# Interface changes in a nanobody designed against a YCII-related protein

The target is a YCII-related domain-containing protein from the Terrabacteria group. The site considered here combines helices, strands and adjoining loops, and the binder is a 117-residue nanobody (VHH).

Target sequence: MKFLISVIDDLSNSGTPAEMEAINAFNDGLRNNGQWIFAWGLQAPETATVIDNRNGANTETGKPLFEAKENFSGLWLIEAADAETAKKLAYDASKACNRKVELRPLH

Starting nanobody: QWQLVESGGGLVQAGGSLRLSCTASGFDISDADNGWYRQTAGNEREWVAFISDKGTISYADSVKGRFTISRDNAKNTVYLQMNSLKPEDTAVYYCAALDASLLDMSWGQGTPVTVSS

Computed backbone of the complex, before any changes:
């Protein structure tokens, strides 16, 4: 089964040596267990562009979709045997990056 | 695609100095958190020095006051100036980067440092 782990940032922390090590160890665990598909970080929310061209609306806004304290800042795409395994991995991911995450299954 | 290449290692007498360099290709070093680590045979890699993407610097207690991490964004290079070297500093030194565009850590190949008494 495939799951998306979305990383949520509120800009309250910055990278640390401990975080760098923890993310590396978590990612190695995913690879060693065949659970790694893809991971990517995003640039700051100020770089976002919202485009809405439904029905030819031709709308473009140079800011994040939601004016919120928390913003989407990255992702892991993982392979896990079941939802309980994926939830455990999401707890480990959140601890490693010291950020809130959202776990969502793929179709 | 992402590569880190360390250089500047070698043999030095105790009390001497070395400057290690870590040049990145495939990404901008200024967008990353960077660290220096070292490893002796049969042991885990040990964190040595860190510089964040915002320029925040920290050191392991064992090297404070002797080692200095710095970054030259124009050369896409991170440095480790190692002064007052001790035999205990003998290790293979690795450069590492965590880039925001790749939620993953990149490692160099390592540069050996030997400090003789």
């Amino acid at each position: 089964m495939k799951f998306l782990i979305s990383v949520i940032d509120d800009l309250s922390n910055s990278g640390t040596p401990a975080e760098m090590e923890a993310i590396n160890a978590f990612n190695d665990g995913l690879r060693n267990n065949g659970q790694w598909i893809f991971a990517w970080g995003l640039q700051a929310p100020e770089t976002a562009t919202v485009i809405d061209n439904r029905n030819g609306a031709n709308t473009e806004t140079g800011k994040p979709l939601f004016e919120a304290k928390e913003n989407f800042s990255g992702l892991w795409l993982i392979e896990a045997a079941d939802a309980e395994t994926a939830k455990k991995l999401a707890y480990d991911a959140s601890k490693a990056c010291n950020r809130k995450v959202e776990l969502r299954p793929l179709h | 695609q992402w590569q880190l290449v360390e250089s500047g290692g070698g043999l030095v007498q105790a009390g001497g100095s070395l400057r290690l360099s870590c040049t990145a290709s495939g990404f901008d070093i200024s967008d990353a958190d960077n660290g220096w680590y070292r490893q002796t045979a049969g042991n885990e890699r040990e964190w040595v020095a860190f510089i964040s993407d915002k320029g925040t610097i920290s050191y392991a207690d064992s090297v404070k006051g002797r080692f200095t991490i710095s970054r030259d964004n124009a050369k896409n290079t991170v440095y480790l100036q190692m002064n007052s070297l001790k035999p205990e500093d003998t290790a293979v030194y690795y450069c590492a980067a965590l880039d925001a565009s790749l939620l993953d850590m990149s490692w160099g190949q390592g540069t050996p440092v030997t400090v003789s008494s």

On the target, the site includes helical Pro17, Met20, Ile23, Asn24, Asn27 and Arg31, strand residues Val7, Ala39, Trp40, Gly41 and Trp76, and loop residues Ser14 to Thr16 and Trp36. Numbering is sequential along each chain rather than by an antibody scheme, and residues below belong to the binder unless assigned to the target.

All structures and binding effects are computed, not measured. Each mutant is compared with the parent sequence, meaning the best design so far. The starting nanobody has no reliably modelled position on the target.

## 1. S58E+S101E

The binder is changed by S58E+S101E, and the predicted result is enhanced binding. A defined complex emerges, with Glu58 in CDR2 resting against target Pro17. In CDR3, Glu101 lies against target Trp40, and its backbone hydrogen-bonds to that residue and to the backbone of target Gly41. Such main-chain pairing plausibly aligns the loop with the target strand, although neither change is tested alone. Both are carried forward.

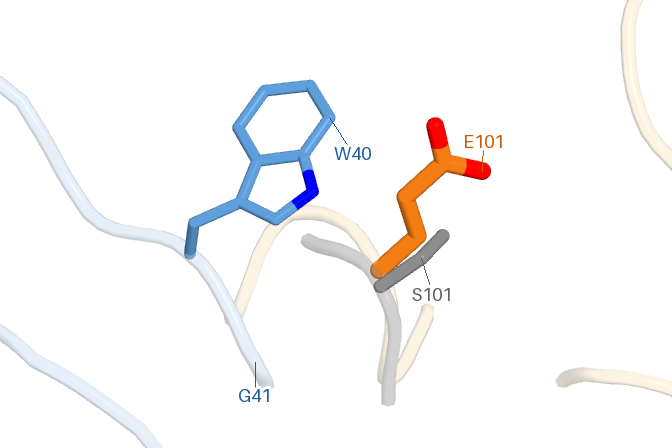
S101E beside target Trp40 and Gly41, with the old side chain gray, the new one orange and target residues blue. In every panel, a dashed line is a polar contact in that particular model; the text follows the consensus of the predictions, so the two can differ.

## 2. G35L+E101R

For G35L+E101R, we expect much weaker binding than the parent's. Gly35 in CDR1 only grazes target Met20 in the parent, while Glu101 pairs with the target strand; the mutant cannot be placed reliably. Leucine may need room that glycine does not, or the charge reversal may disturb CDR3. The parent sequence stands.

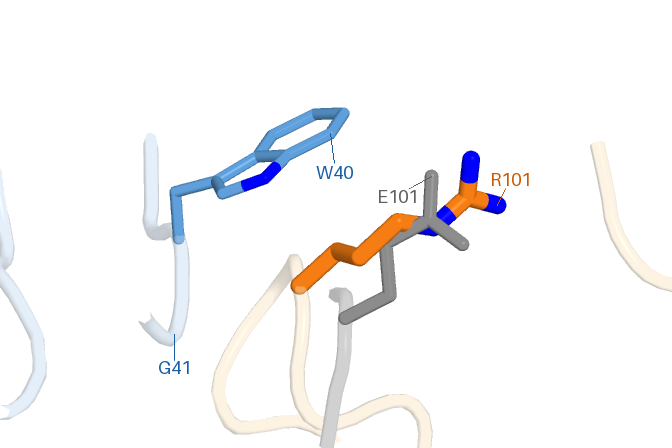
E101R with target Trp40 and Gly41.

## 3. S52N+L103F

With S52N+L103F, binding to the target is predicted to improve. Ser52 in CDR2 scarcely reaches target Gly15, whereas the longer Asn52 hydrogen-bonds to its backbone and to target Ser14. In CDR3, Phe103 keeps leucine's contacts with target Ala39 and Trp40 and its backbone bond to target Asn27, and adds target Val7 and Trp76. The ring appears to fill this hydrophobic patch more fully. Either change may contribute, and both are retained.

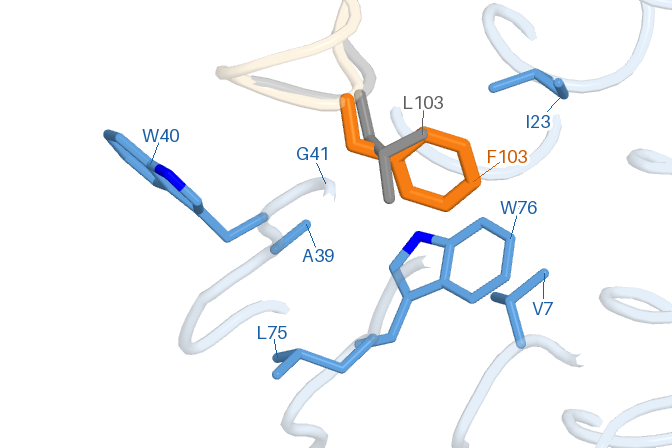
L103F among target Val7, Ile23, Ala39, Trp40 and Trp76.

## 4. K54R+A96Y

The changes K54R+A96Y lead to severe impairment of modelled binding. Lys54 in CDR2 and Ala96 in CDR3 make only glancing contact with target Ser14 and Met20, respectively, yet no dependable complex survives their replacement. Crowding by the much larger tyrosine is one possibility. Neither change is kept.

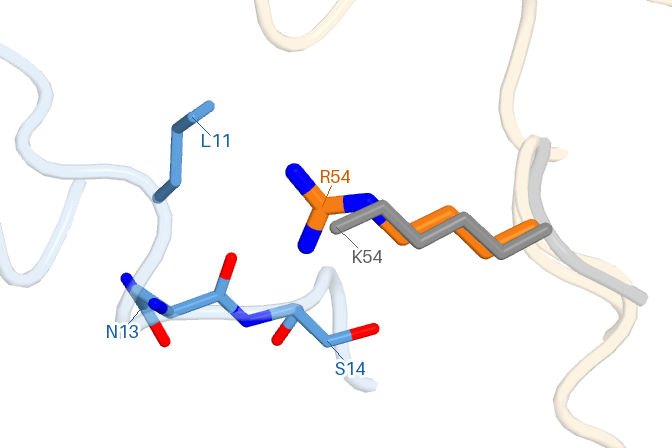
K54R, overlaid on the parent's pose, near target Leu11, Asn13 and Ser14.

## 5. A96Y+F103V

The A96Y+F103V mutant is expected to bind far more weakly than the parent sequence. Its placement is uncertain, and it is discarded. Valine is probably too short to span the patch that Phe103 covers, from target Val7 to Trp40, but Tyr96 also appears in the previous mutant and could itself explain the loss.

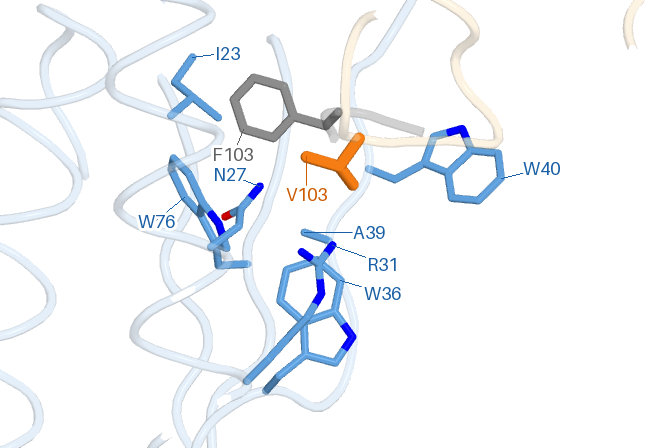
F103V with target Ile23, Asn27, Ala39, Trp40 and Trp76.

## 6. N52T+D104E

For N52T+D104E, computed binding deteriorates sharply. In the parent, Asn52 bonds to the target loop, while Asp104 in CDR3 hydrogen-bonds to target Asn27 and forms a salt bridge with target Arg31. The mutant has no well-defined binding mode and is dropped. Since polarity and charge are preserved, side-chain length or shape probably matters at one or both positions.

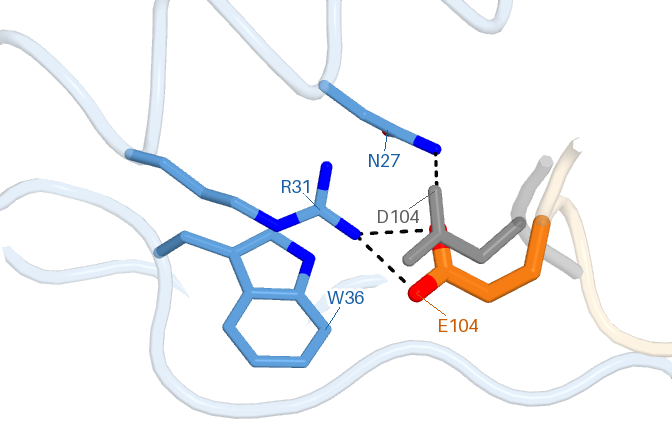
D104E with target Asn27, Arg31 and Trp36.

## 7. A100Y+L102I

Introducing A100Y+L102I has essentially no net effect on predicted binding. In CDR3, residue 100 keeps its main-chain bond with target Gly41, which may explain why a much larger side chain is tolerated. Ile102 contacts target Trp40 as leucine does, although Phe103 loses target Ala39. The parent sequence is unchanged.

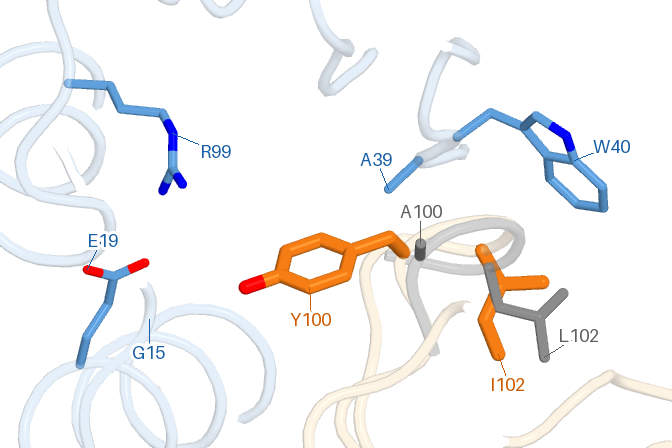
A100Y+L102I with target Gly15, Glu19, Ala39, Trp40 and Arg99.

## 8. E58S+F103W

For E58S+F103W, we expect weaker binding than the parent's. Trp103 retains the phenylalanine contacts and also reaches target Ile23 and Cys97, while Ser58 all but loses target Pro17. That loss may outweigh the added surface, or the indole may fit less comfortably. Broader contact at one position does not ensure a better design, and neither change is adopted.

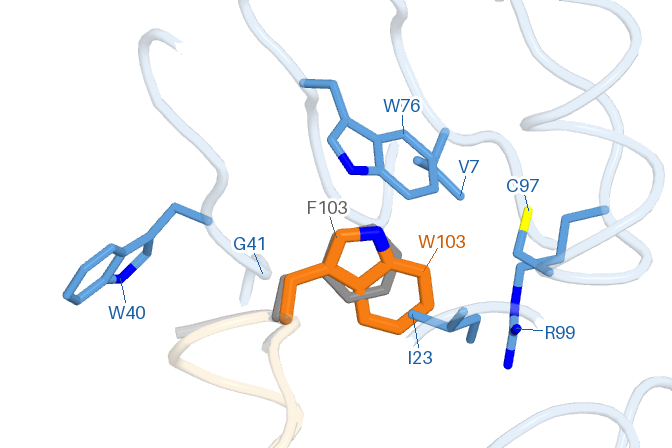
F103W among target Val7, Ile23, Trp40, Trp76 and Cys97.

## 9. E58K+M105T

With E58K+M105T, binding is predicted to deteriorate. Lys58 still lies against target Pro17, but with the opposite charge. In CDR3, Met105 touches target Met20 and Asn24, whereas the shorter threonine reaches only the latter. Lost hydrophobic packing and altered electrostatics are both plausible causes. The mutant is set aside.

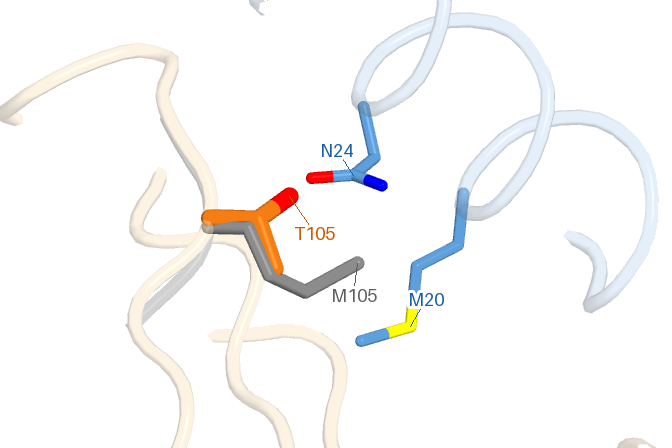
M105T with target Met20 and Asn24.

## 10. E58T+L102I

The binder is changed by E58T+L102I, and the modelled consequence is impaired binding. Thr58 only brushes target Pro17, while Ile102 stays against target Trp40 and Phe103 gains target Ile23. Because L102I is tolerated in mutant 7, suspicion falls on the shortened residue 58, though it is not isolated. The parent sequence remains.

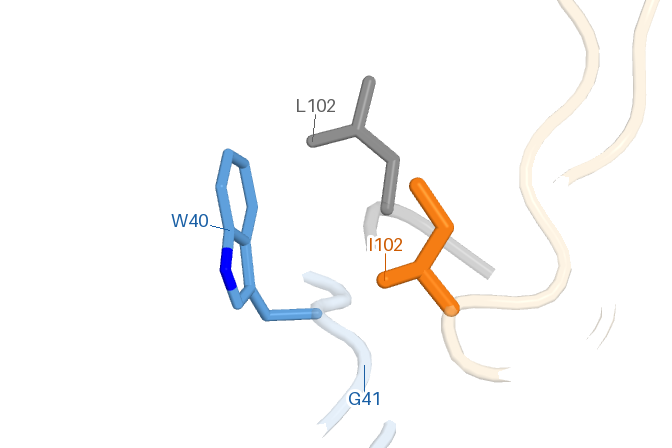
L102I with target Trp40 and Gly41, the parent binder overlaid on the mutant's pose.

## 11. F50L+L98W

For F50L+L98W, we expect binding roughly on par with the parent's. Phe50 in CDR2 covers target Gly15, Thr16, Pro17 and Met20; leucine merely grazes the proline. Asn52 also loses its hydrogen bonds, and Glu58 its packing. In CDR3, Trp98 contacts target Met20 and Ile23 as leucine does. Gains elsewhere may compensate: framework Tyr37 bonds to the backbone of target Pro17, Asp104 bonds to target Asn24, and Phe103 reaches target Ile23. Neither change is carried forward.

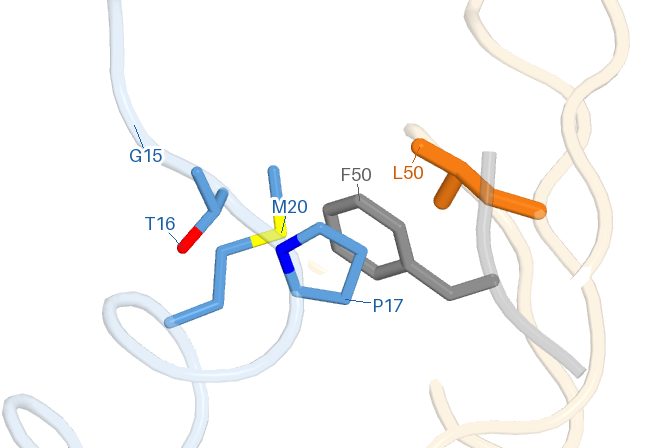
F50L with target Gly15, Thr16, Pro17 and Met20.

## 12. G35R+N52Y

With G35R+N52Y, predicted binding deteriorates greatly. No reliable complex is obtained, and the mutant is rejected. Arginine introduces bulk and charge near target Met20, and tyrosine is unlikely to reproduce the bonds from Asn52 to target Ser14 and Gly15. Either could be responsible.

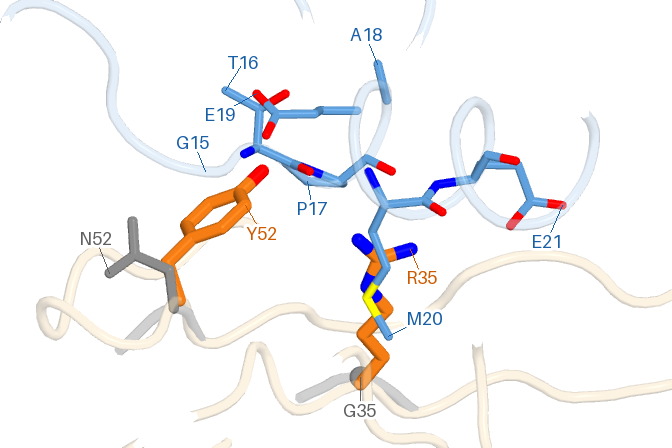
G35R+N52Y, overlaid on the parent's pose, along target Gly15 to Glu21.

## 13. F50M+K54G

The changes F50M+K54G bring a large computed impairment of binding. The binder's position becomes uncertain, so the parent is kept. Methionine lacks the flat ring that covers target Gly15 to Pro17, although mutant 11 tolerates losing that ring. Glycine may also loosen CDR2, even though Lys54 hardly contacts the target.

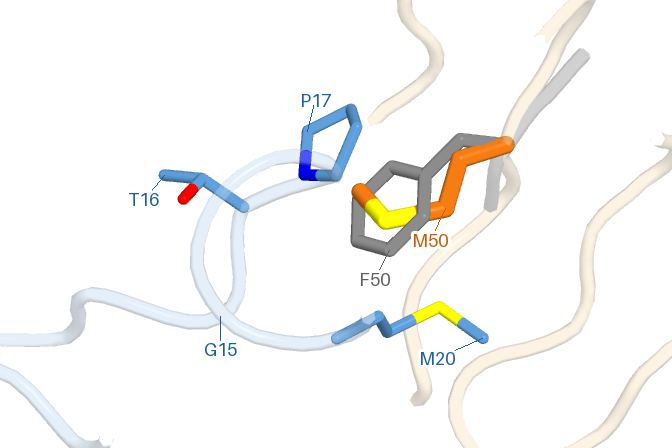
F50M with target Gly15, Thr16, Pro17 and Met20.

## 14. G35E+N52H

The G35E+N52H mutant is expected to bind much more weakly than the parent sequence. Like mutant 12, it lacks a settled pose and is dropped. Histidine may miss the bonds to target Ser14 and Gly15. Hydrophobic, positive and negative replacements of Gly35 all accompany large losses, suggesting limited space, though each comes with a second change.

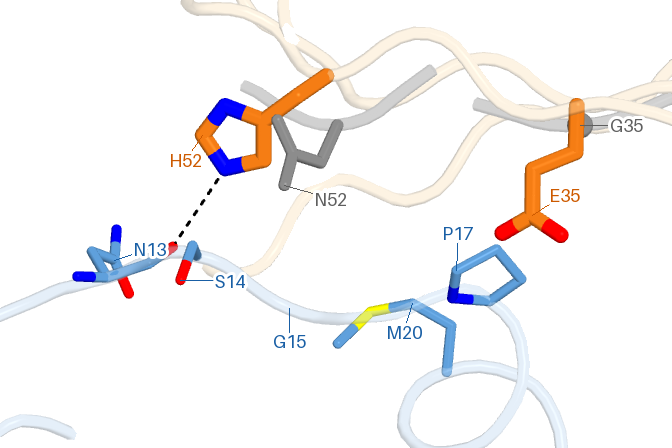
G35E+N52H with target Ser14, Gly15, Pro17 and Met20.

## 15. E101F+F103I

For E101F+F103I, modelled binding deteriorates. Phe101 contacts target Asp9 and Ser73 instead of bonding to target Trp40 and Gly41. Ile103 retains only target Trp40, and both it and Asp104 lose their bonds to target Asn27. CDR3 appears to shift, illustrating how side-chain changes can undo backbone interactions. Neither change is retained.

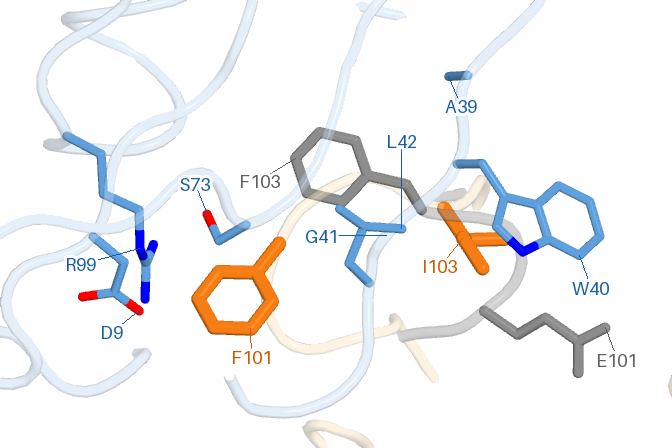
E101F+F103I with target Asp9, Ala39, Trp40, Gly41 and Ser73.

## 16. A96L+L102I

Introducing A96L+L102I results in a predicted impairment of binding. Leu96 makes fuller contact with target Met20 than alanine does, and Ile102 remains on target Trp40, but Asn52 loses its bond to target Ser14. As with tyrosine, extra bulk at position 96 may disturb the fit. The parent sequence stands.

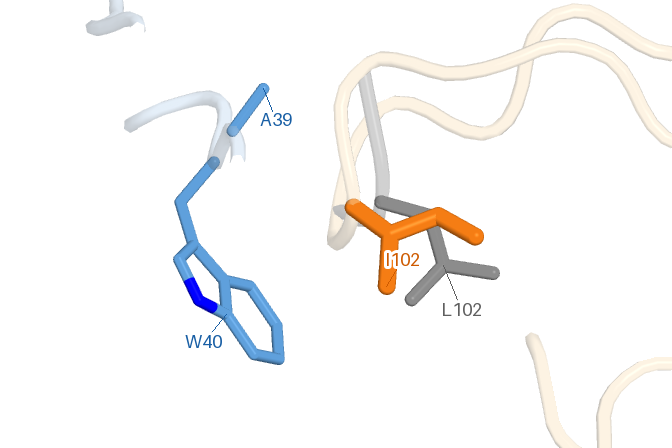
L102I with target Ala39 and Trp40.

## 17. D99I+L102I

For D99I+L102I, we expect much stronger binding than the parent's. Residue 99 in CDR3 has no persistent target contact before or after, and Ile102 preserves the contact with target Trp40. Framework Trp2 now also meets that tryptophan, while Phe103 loses target Ala39. These contacts do not readily explain so large a gain. Since earlier mutants containing L102I bring no improvement, Ile99 may favor a useful loop conformation, alone or together with Ile102. Both changes are kept.

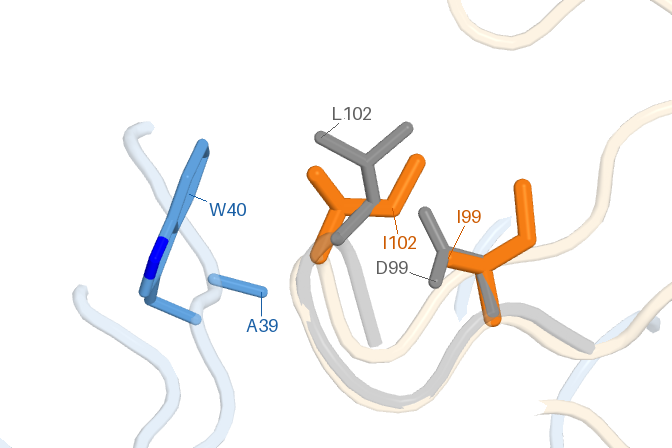
D99I+L102I with target Ala39 and Trp40.

## Final design and interface requirements

Mutant 17 is the best design overall. It carries S52N+S58E+D99I+S101E+L102I+L103F, has a confidently modelled interface, and is predicted to bind far better than the starting nanobody.

Final sequence: QWQLVESGGGLVQAGGSLRLSCTASGFDISDADNGWYRQTAGNEREWVAFINDKGTIEYADSVKGRFTISRDNAKNTVYLQMNSLKPEDTAVYYCAALIAEIFDMSWGQGTPVTVSS

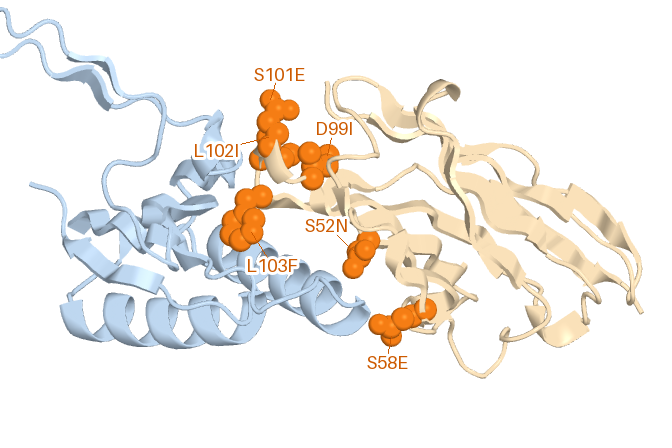
The final complex, with the target pale blue, the binder pale orange and side chains that differ from the start as orange spheres.

The predictions favor a CDR3 that pairs its backbone with target Gly41 through positions 100 and 101, and surrounds target Trp40 with Glu101, an aliphatic residue at 102 and Phe103, helped by Trp2. Phenylalanine also reaches target Val7 and Trp76. A short acidic side chain at 104 suits target Asn27 and Arg31, hydrophobic residues at 98 and 105 cover target Met20, and isoleucine at 99 is favored alongside Ile102.

In CDR2, the predictions favor asparagine at 52 for bonding to the target loop, and glutamate at 58, which joins Phe50 and framework Trp47 around target Pro17. Because all changes are paired, preferences at single positions remain inferences. Within that limit, the models advise against enlarging Gly35 or Ala96, replacing Asn52, Glu58 or Glu101, shrinking Phe103, or lengthening Asp104.